# Side-chain changes in a minibinder against a DUF7768 protein

The target was a DUF7768 domain-containing protein from Leeuwenhoekiella, possibly a single domain of it.

Target sequence: MKIVYIAHPIGGNVVRNLEALAKVIRQINLAEPEVVPLAPYYADVLALDDNNPAERARGLENGRCVLKSGAIREVWLYGDGVSPGMLGEIRLAEALGLPILPKTQGTKTAYNALLAGGALDKPVLGESCCKKGCNEPVYNLKYCFHHWNVANQN

Starting binder: SERIRLERELIKKAKEVIKHHKKFNSDQKNDMNIFLEEAREQIGTLPEITEEDNAIFKELSKLQSQLFPLFMARAIAEAKASGALNQ

In silico complex, binder last:
């Protein structure tokens, strides 16, 4: 038995996306006896308000905590493409060394484009800002968040 | 405060990237999307969220929703042009 994190778009048409996700979870449970499909954000989307900054941040932190738990063996991508939330999950899974498997044509196309363009190589966890004496992680173009903003003021 | 000033500068940069998106490659647009998401997360972890914090959060959210599709469309186009994606 392996626990698989199901990454699926939610934003936009939330009701339609949740219905699609439920069908994916059903299909996996009926067809994949060795797989435990997990989408912890399903309950958070139903219970929390994404328009409230603290509630959105809590939902994101819950998902990150689950991925970091050591219980997740793989990340499976579903939907018609990669959403901003899914991109965050993909980047964290890459940093943790988790296999990422796109299961739909839309996610295959989007994920392969991210790989081909090198977009998943940035930012890299642990890479440091190029500014002398700065140990903050790289945010953009070799700078951390602060120094990237400073560099672009003039 | 210094945080509010930096977040407002991020808003200005995001608007510039959206307005002139064709001169930015997919990596630059993607880095901006990550920057927007991290700023939104930082606001969400504040011990007390002011009206200005909430307004910045909503504006960052709107800018990300405008920028992310441009990033993905550009990333796919670049992959096709290089021959890395033939669908």
């Amino acid at each position: 038995m392996k626990i698989v994190y199901i990454a699926h778009p939610i934003g936009g048409n939330v009701v339609r996306n949740l219905e699609a996700l439920a069908k994916v979870i059903r299909q996996i449970n009926l067809a994949e006896p060795e797989v435990v499909p997990l989408a912890p954000y399903y309950a958070d989307v139903l219970a929390l308000d994404d328009n409230n900054p603290a509630e959105r941040a809590r939902g994101l932190e819950n998902g990150r905590c689950v991925l970091k738990s050591g219980a997740i063996r793989e990340v499976w991508l579903y939907g018609d493409g990669v959403s901003p939330g899914m991109l965050g999950e993909i980047r964290l899974a890459e940093a943790l060394g988790l296999p990422i498997l796109p299961k739909t044509q839309g996610t295959k196309t989007a994920y392969n484009a991210l790989l081909a363009g090198g977009a998943l190589d940035k930012p890299v966890l642990g890479e440091s800002c190029c500014k002398k004496g700065c140990n903050e992680p790289v945010y953009n173009l070799k700078y951390c968040f602060h120094h990237w903003n400073v560099a672009n003021q003039n | 405060s210094e945080r509010i000033r930096l977040e407002r500068e991020l808003i200005k940069k995001a608007k510039e990237v959206i307005k002139h998106h064709k001169k930015f490659n997919s990596d630059q647009k993607n880095d901006m999307n990550i920057f927007l998401e991290e700023a939104r997360e930082q606001i969400g972890t504040l011990p007390e969220i002011t009206e200005e914090d909430n307004a910045i959060f909503k504006e960052l959210s709107k800018l990300q929703s405008q920028l992310f599709p441009l990033f993905m469309a550009r990333a796919i186009a670049e992959a096709k042009a290089s021959g890395a994606l033939n669908q």

Every structure and binding effect described here was computed, not measured.

## The binder's tail and central helix contacts

Round 1. Given Leu85Ile + Gln87Phe, the model expected greatly diminished binding. In the binder's tail, Leu85 had rested on the target's Asn112, while Gln87 only grazed its Gln105. The variant had no reliable pose, and the two changes could not be judged separately.

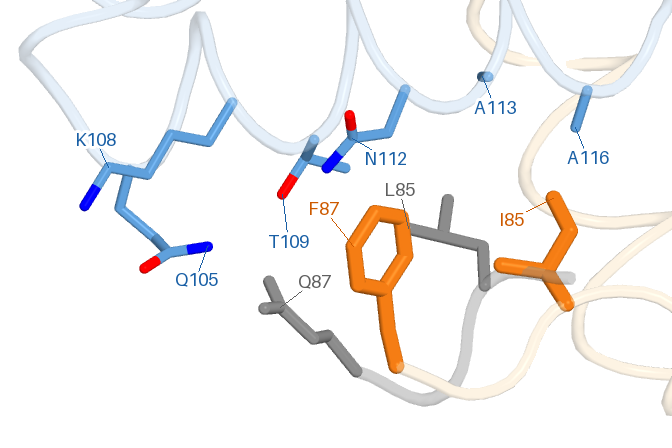
Leu85Ile + Gln87Phe laid onto the earlier pose near target Gln105 and Asn112, with old side chains gray, new ones orange and target residues blue. In every panel, a dashed line is a polar contact in that particular model; the text goes by what most predictions agree on, which may be fewer bonds.

Round 2. Introducing Glu37Asp + Phe68Ile brought a steep decline in predicted binding. Glu37, on binder helix 2, had formed a salt bridge with target Arg56. Phe68, on helix 3, had covered target Val82, Ser83, Pro84 and Leu87. With the acid shortened and the ring removed, the model could not place the binder convincingly.

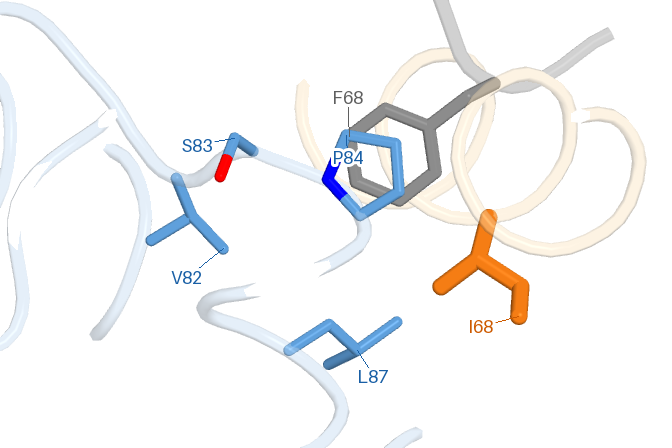
Phe68Ile laid onto the earlier pose beside target Val82, Ser83, Pro84 and Leu87.

Round 3. Taken alone, Ile34Glu was predicted to bind far less tightly than the running best, still the starting design. Ile34, on helix 2, had lain against target Arg91. Glutamate might have paired with that arginine, but no dependable pose emerged. Arginine also has a hydrocarbon stem, which probably suited a nonpolar neighbour here.

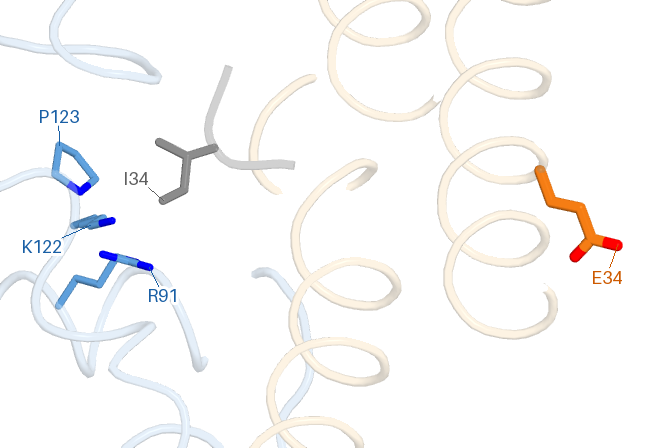
Ile34Glu laid onto the earlier pose near target Arg91, Lys122 and Pro123.

Round 4. With Leu6Phe + Arg40Met, the model expected much weaker binding. Leu6, on helix 1, had only brushed target Phe145. Arg40, on helix 2, had packed against target Arg56 despite their like charges. Methionine removed that charge, yet the variant's placement was uncertain and neither change could be singled out.

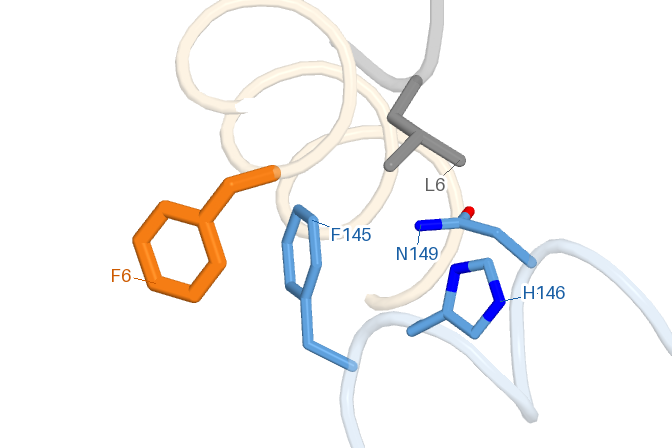
Leu6Phe laid onto the earlier pose near target Phe145, His146 and Asn149.

Round 5. Introducing Phe68Leu by itself produced a large drop in predicted binding, with no trustworthy pose. Leucine is hydrophobic too, so the target patch from Val82 to Leu87 seemed to need more than that, perhaps the breadth and reach of a ring.

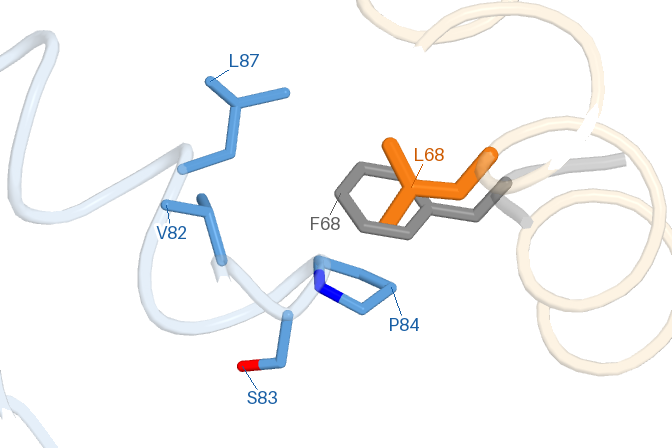
Phe68Leu beside target Val82, Ser83, Pro84 and Leu87.

## Helix 2 and the target's basic residues

Round 6. Taken alone, Glu37Met was predicted to bind far more tightly, and it became the running best. The salt bridge to target Arg56 disappeared and methionine found no consistent partner, while binder Asn54 gained packing on target Pro53. The bridge was evidently dispensable, but these contacts did not explain so large a gain.

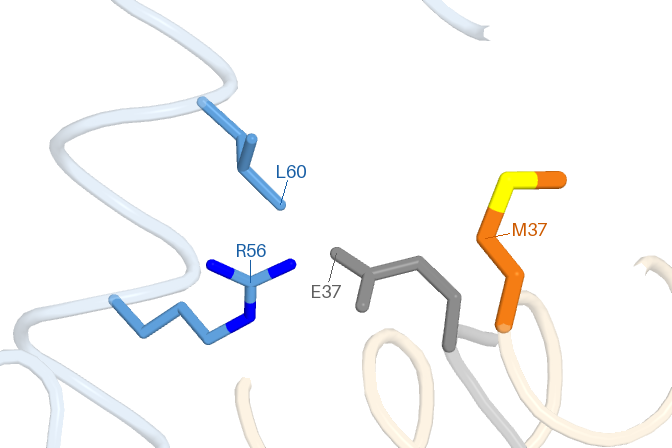
Glu37Met near target Arg56 and Leu60.

Round 7. Given Asn30Asp + Glu38Asp, the model expected improved binding, and both were carried forward alongside Met37. Asn30 had by then only skimmed target Leu87 and Ala119, whereas Asp30 formed a salt bridge with target Arg91 and packed on Lys122. Binder residue 38 stayed peripheral, moving from the edge of target Tyr139 and Asn140 to that of Leu125.

Binder Asp27 also gained a salt bridge to target Lys122, and binder Phe71 settled on target Leu87. Matching acids to this basic patch was a plausible cause, although neither change was tested alone.

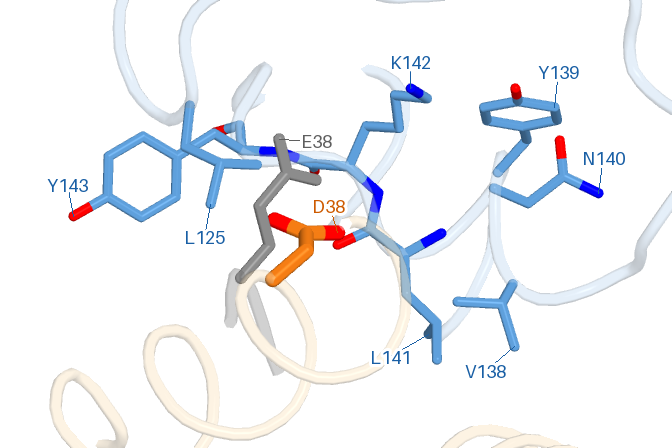
Glu38Asp near target Leu125, Tyr139 and Asn140.

Round 8. Introducing Arg40Tyr gave a sharp fall in predicted binding. Where arginine had packed on target Arg56, tyrosine made only glancing contact with target Pro53, Ala57 and Leu60. The binder shifted, gaining packing through Met37, Gln64 and Ile76, but its Asp30 and Asp31 lost their salt bridges to target Arg91 and Lys122, respectively. Arg40 may have helped hold the pose despite the like charge nearby.

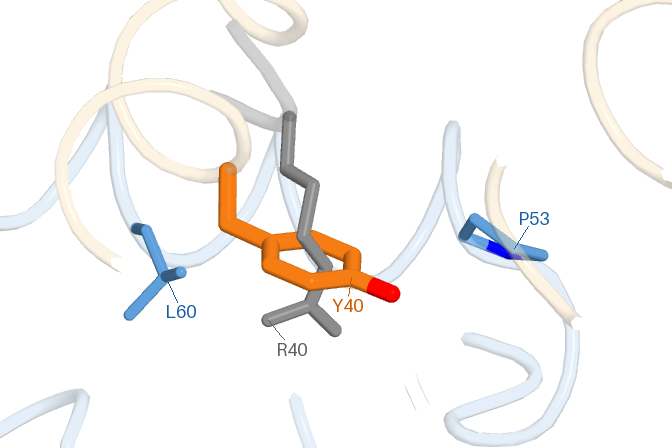
Arg40Tyr near target Pro53 and Leu60, with the old binder laid onto the new pose.

Round 9. On its own, Asp27Asn was predicted to bind about as tightly as the running best, and was not kept. The helix 2 salt bridge to target Lys122 gave way to faint contact with that lysine and Gly117. Binder Asp31 also paired with this lysine, which perhaps made the charge at 27 redundant.

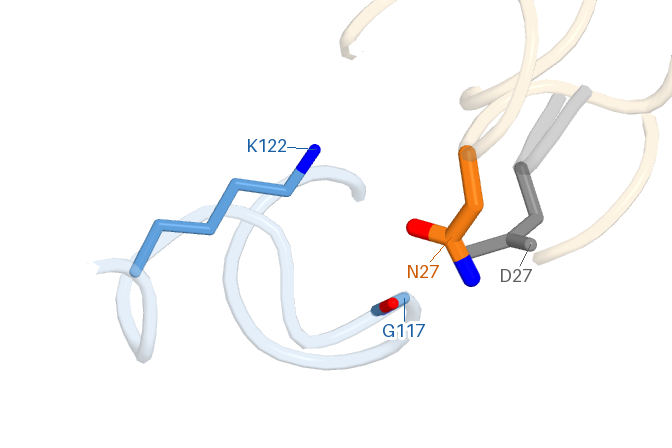
Asp27Asn near target Gly117 and Lys122.

## Contacts across the three helices

Round 10. Given Leu6Arg + Phe68Met, the model expected diminished binding. Neither leucine nor arginine at binder position 6 held a lasting contact. Met68 reached the same target residues as the ring had, but binder Phe71 lost its packing on target Leu87. A flexible chain may have supported this cluster less well, though Arg6 could have contributed.

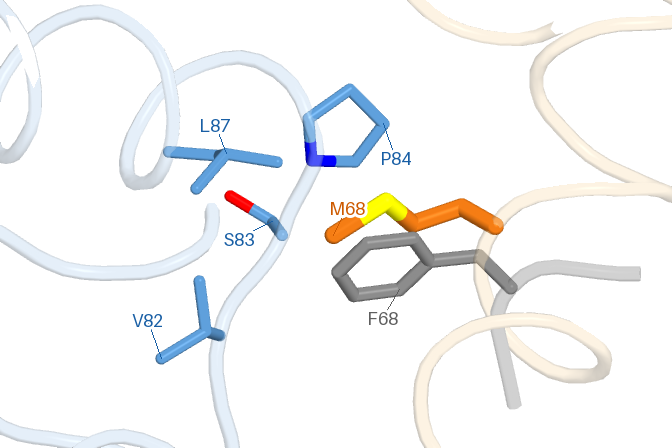
Phe68Met beside target Val82, Ser83, Pro84 and Leu87.

Round 11. Introducing Glu41Leu left predicted binding essentially unchanged, and it was set aside. Glu41, on helix 2, had packed on target Leu60 and formed a salt bridge with Arg64. Leucine instead lay against target Ala57 and Leu125, while binder Glu9 and Leu85 picked up target Phe145 and Ala113, respectively. Nonpolar packing apparently compensated for the lost ion pair.

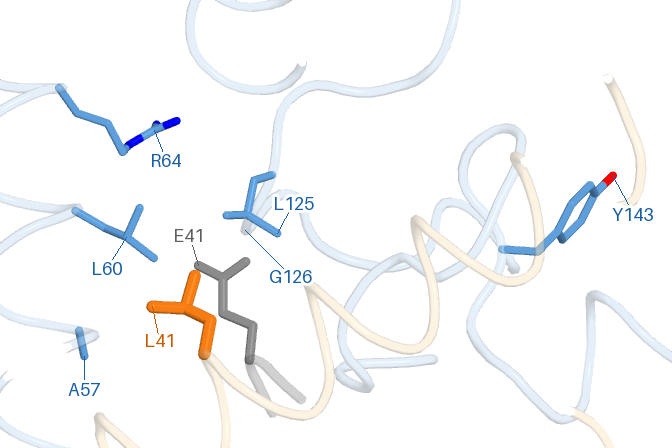
Glu41Leu among target Ala57, Leu60, Arg64 and Leu125.

Round 12. Taken alone, Leu6Phe was predicted to bind about as well as the running best, which stayed in place. Unlike the leucine, the ring packed on target Phe145, but binder Phe35 lost target Tyr139, possibly an even trade. This pointed to Arg40Met as the likelier problem in round 4, although the background had since changed.

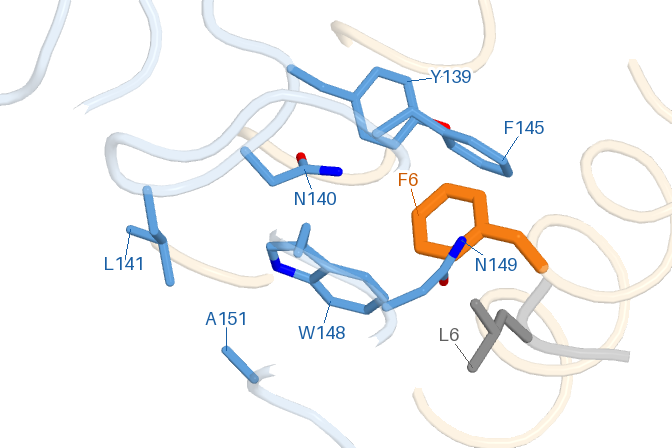
Leu6Phe near target Tyr139, Phe145 and Trp148.

Round 13. With Asp27Glu + Leu46Ile, the model expected greatly diminished binding. The longer acid lost the salt bridge to target Lys122, and binder loop residue 46 had no stable target contact before or after. The pose moved: binder Met37 and Gln64 gained packing, but Asp30 parted from target Arg91 and Phe35 from target Tyr139. Since Asn27 had been tolerated, losing the bridge at 27 seemed insufficient to explain this. Either the extra length or the loop change could have mattered.

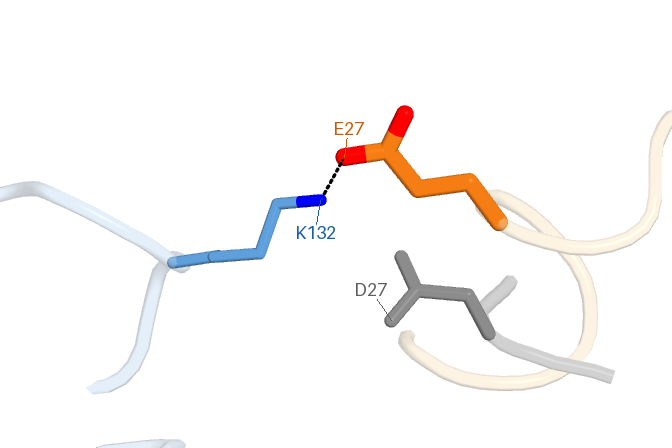
Asp27Glu near target Lys132, with the old binder laid onto the new pose.

Round 14. Introducing Lys13Arg + Ala75Pro brought a large decline in predicted binding. On helix 1, Arg13 reached target Asn152, where lysine had lacked a regular partner in the running best. Pro75 pressed on target Ala113, which alanine had merely grazed, and the binder shifted. Proline lacks the backbone NH needed for helical hydrogen bonding, so distortion of helix 3 was a reasonable but untested explanation.

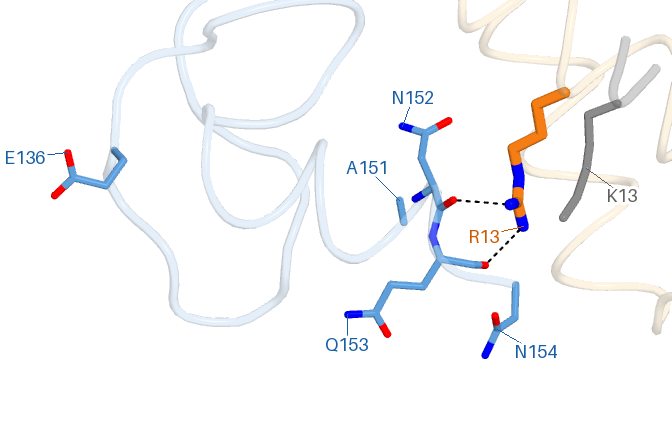
Lys13Arg near target Glu136, Asn152 and Gln153.

Round 15. The Thr45Arg + Phe68Tyr variant was predicted to bind about as tightly as the running best, and was not adopted. Tyr68 preserved the ring's packing and added hydrogen bonding to the backbone of target Val82 and Ser83. On helix 2, Thr45 had lightly touched target Ala57, whereas Arg45 brought positive charge close to target Arg64. A gain and a penalty may have cancelled, or both may have mattered little.

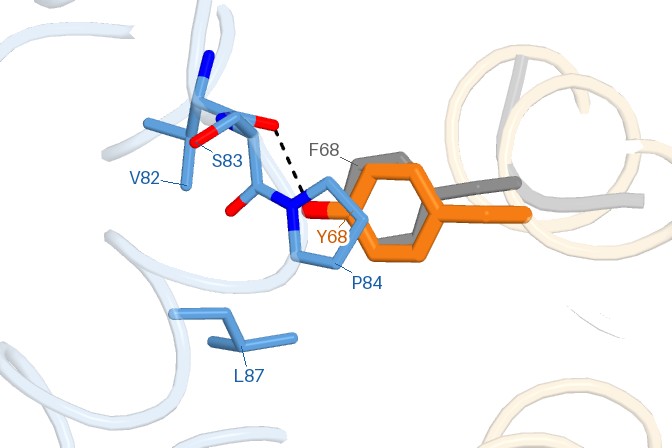
Phe68Tyr beside target Val82, Ser83, Pro84 and Leu87.

Round 16. Given Phe68Leu, now in the running best from round 7, the model expected much weaker binding. Once more, removing the ring from the target patch around Pro84 left no credible pose. The gains on helix 2 apparently could not make up for it.

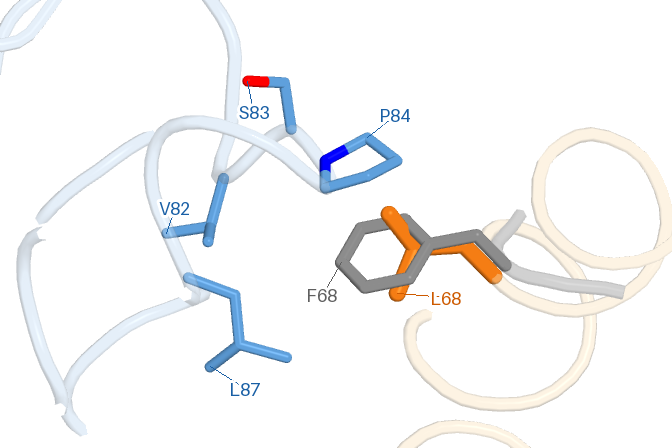
Phe68Leu near target Val82, Ser83, Pro84 and Leu87.

## The whole interface

The best design overall was that of round 7, carrying Asn30Asp + Glu37Met + Glu38Asp. It was predicted to bind far better than the start, with a confidently modelled interface in which Met37 packed on target Leu125.

Final binder: SERIRLERELIKKAKEVIKHHKKFNSDQKDDMNIFLMDAREQIGTLPEITEEDNAIFKELSKLQSQLFPLFMARAIAEAKASGALNQ

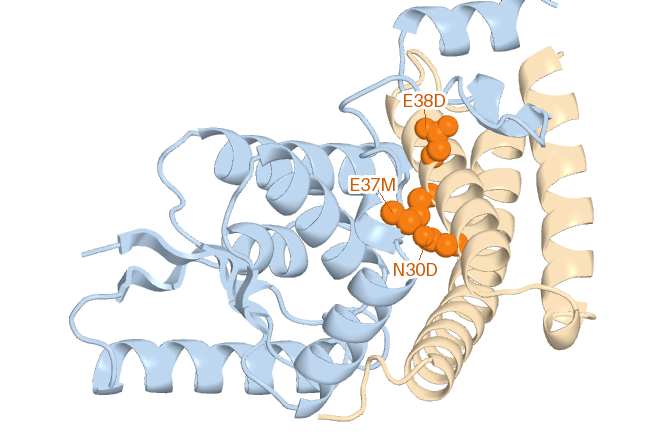
The final complex, with the target pale blue, the binder pale orange and side chains that differ from the start shown as orange spheres.

The predictions favored an aromatic ring at binder position 68, over the target patch from Val82 to Leu87. Phenylalanine served and tyrosine appeared tolerated, while every variant with a non-aromatic residue there fared worse. Around target Arg91 and Lys122, they favored nonpolar Ile34 alongside acidic Asp30 and Asp31. They preferred methionine to glutamate at 37 and retained arginine at 40, whereas 27 accepted asparagine and 41 accepted leucine.

Further modelled packing came from positions never varied: binder Ile43, Ile49 and Phe57 around target Pro53, Phe35 on target Tyr139, and Phe71, Met72, Ile76 and Ala79 along the target helix from Thr109 to Leu114.

The predictions argued against leucine at 68, glutamate at 34, tyrosine at 40 and, less certainly, proline within helix 3. They did not reward new contacts that came with a displaced binder and broken salt bridges at the target's basic patch.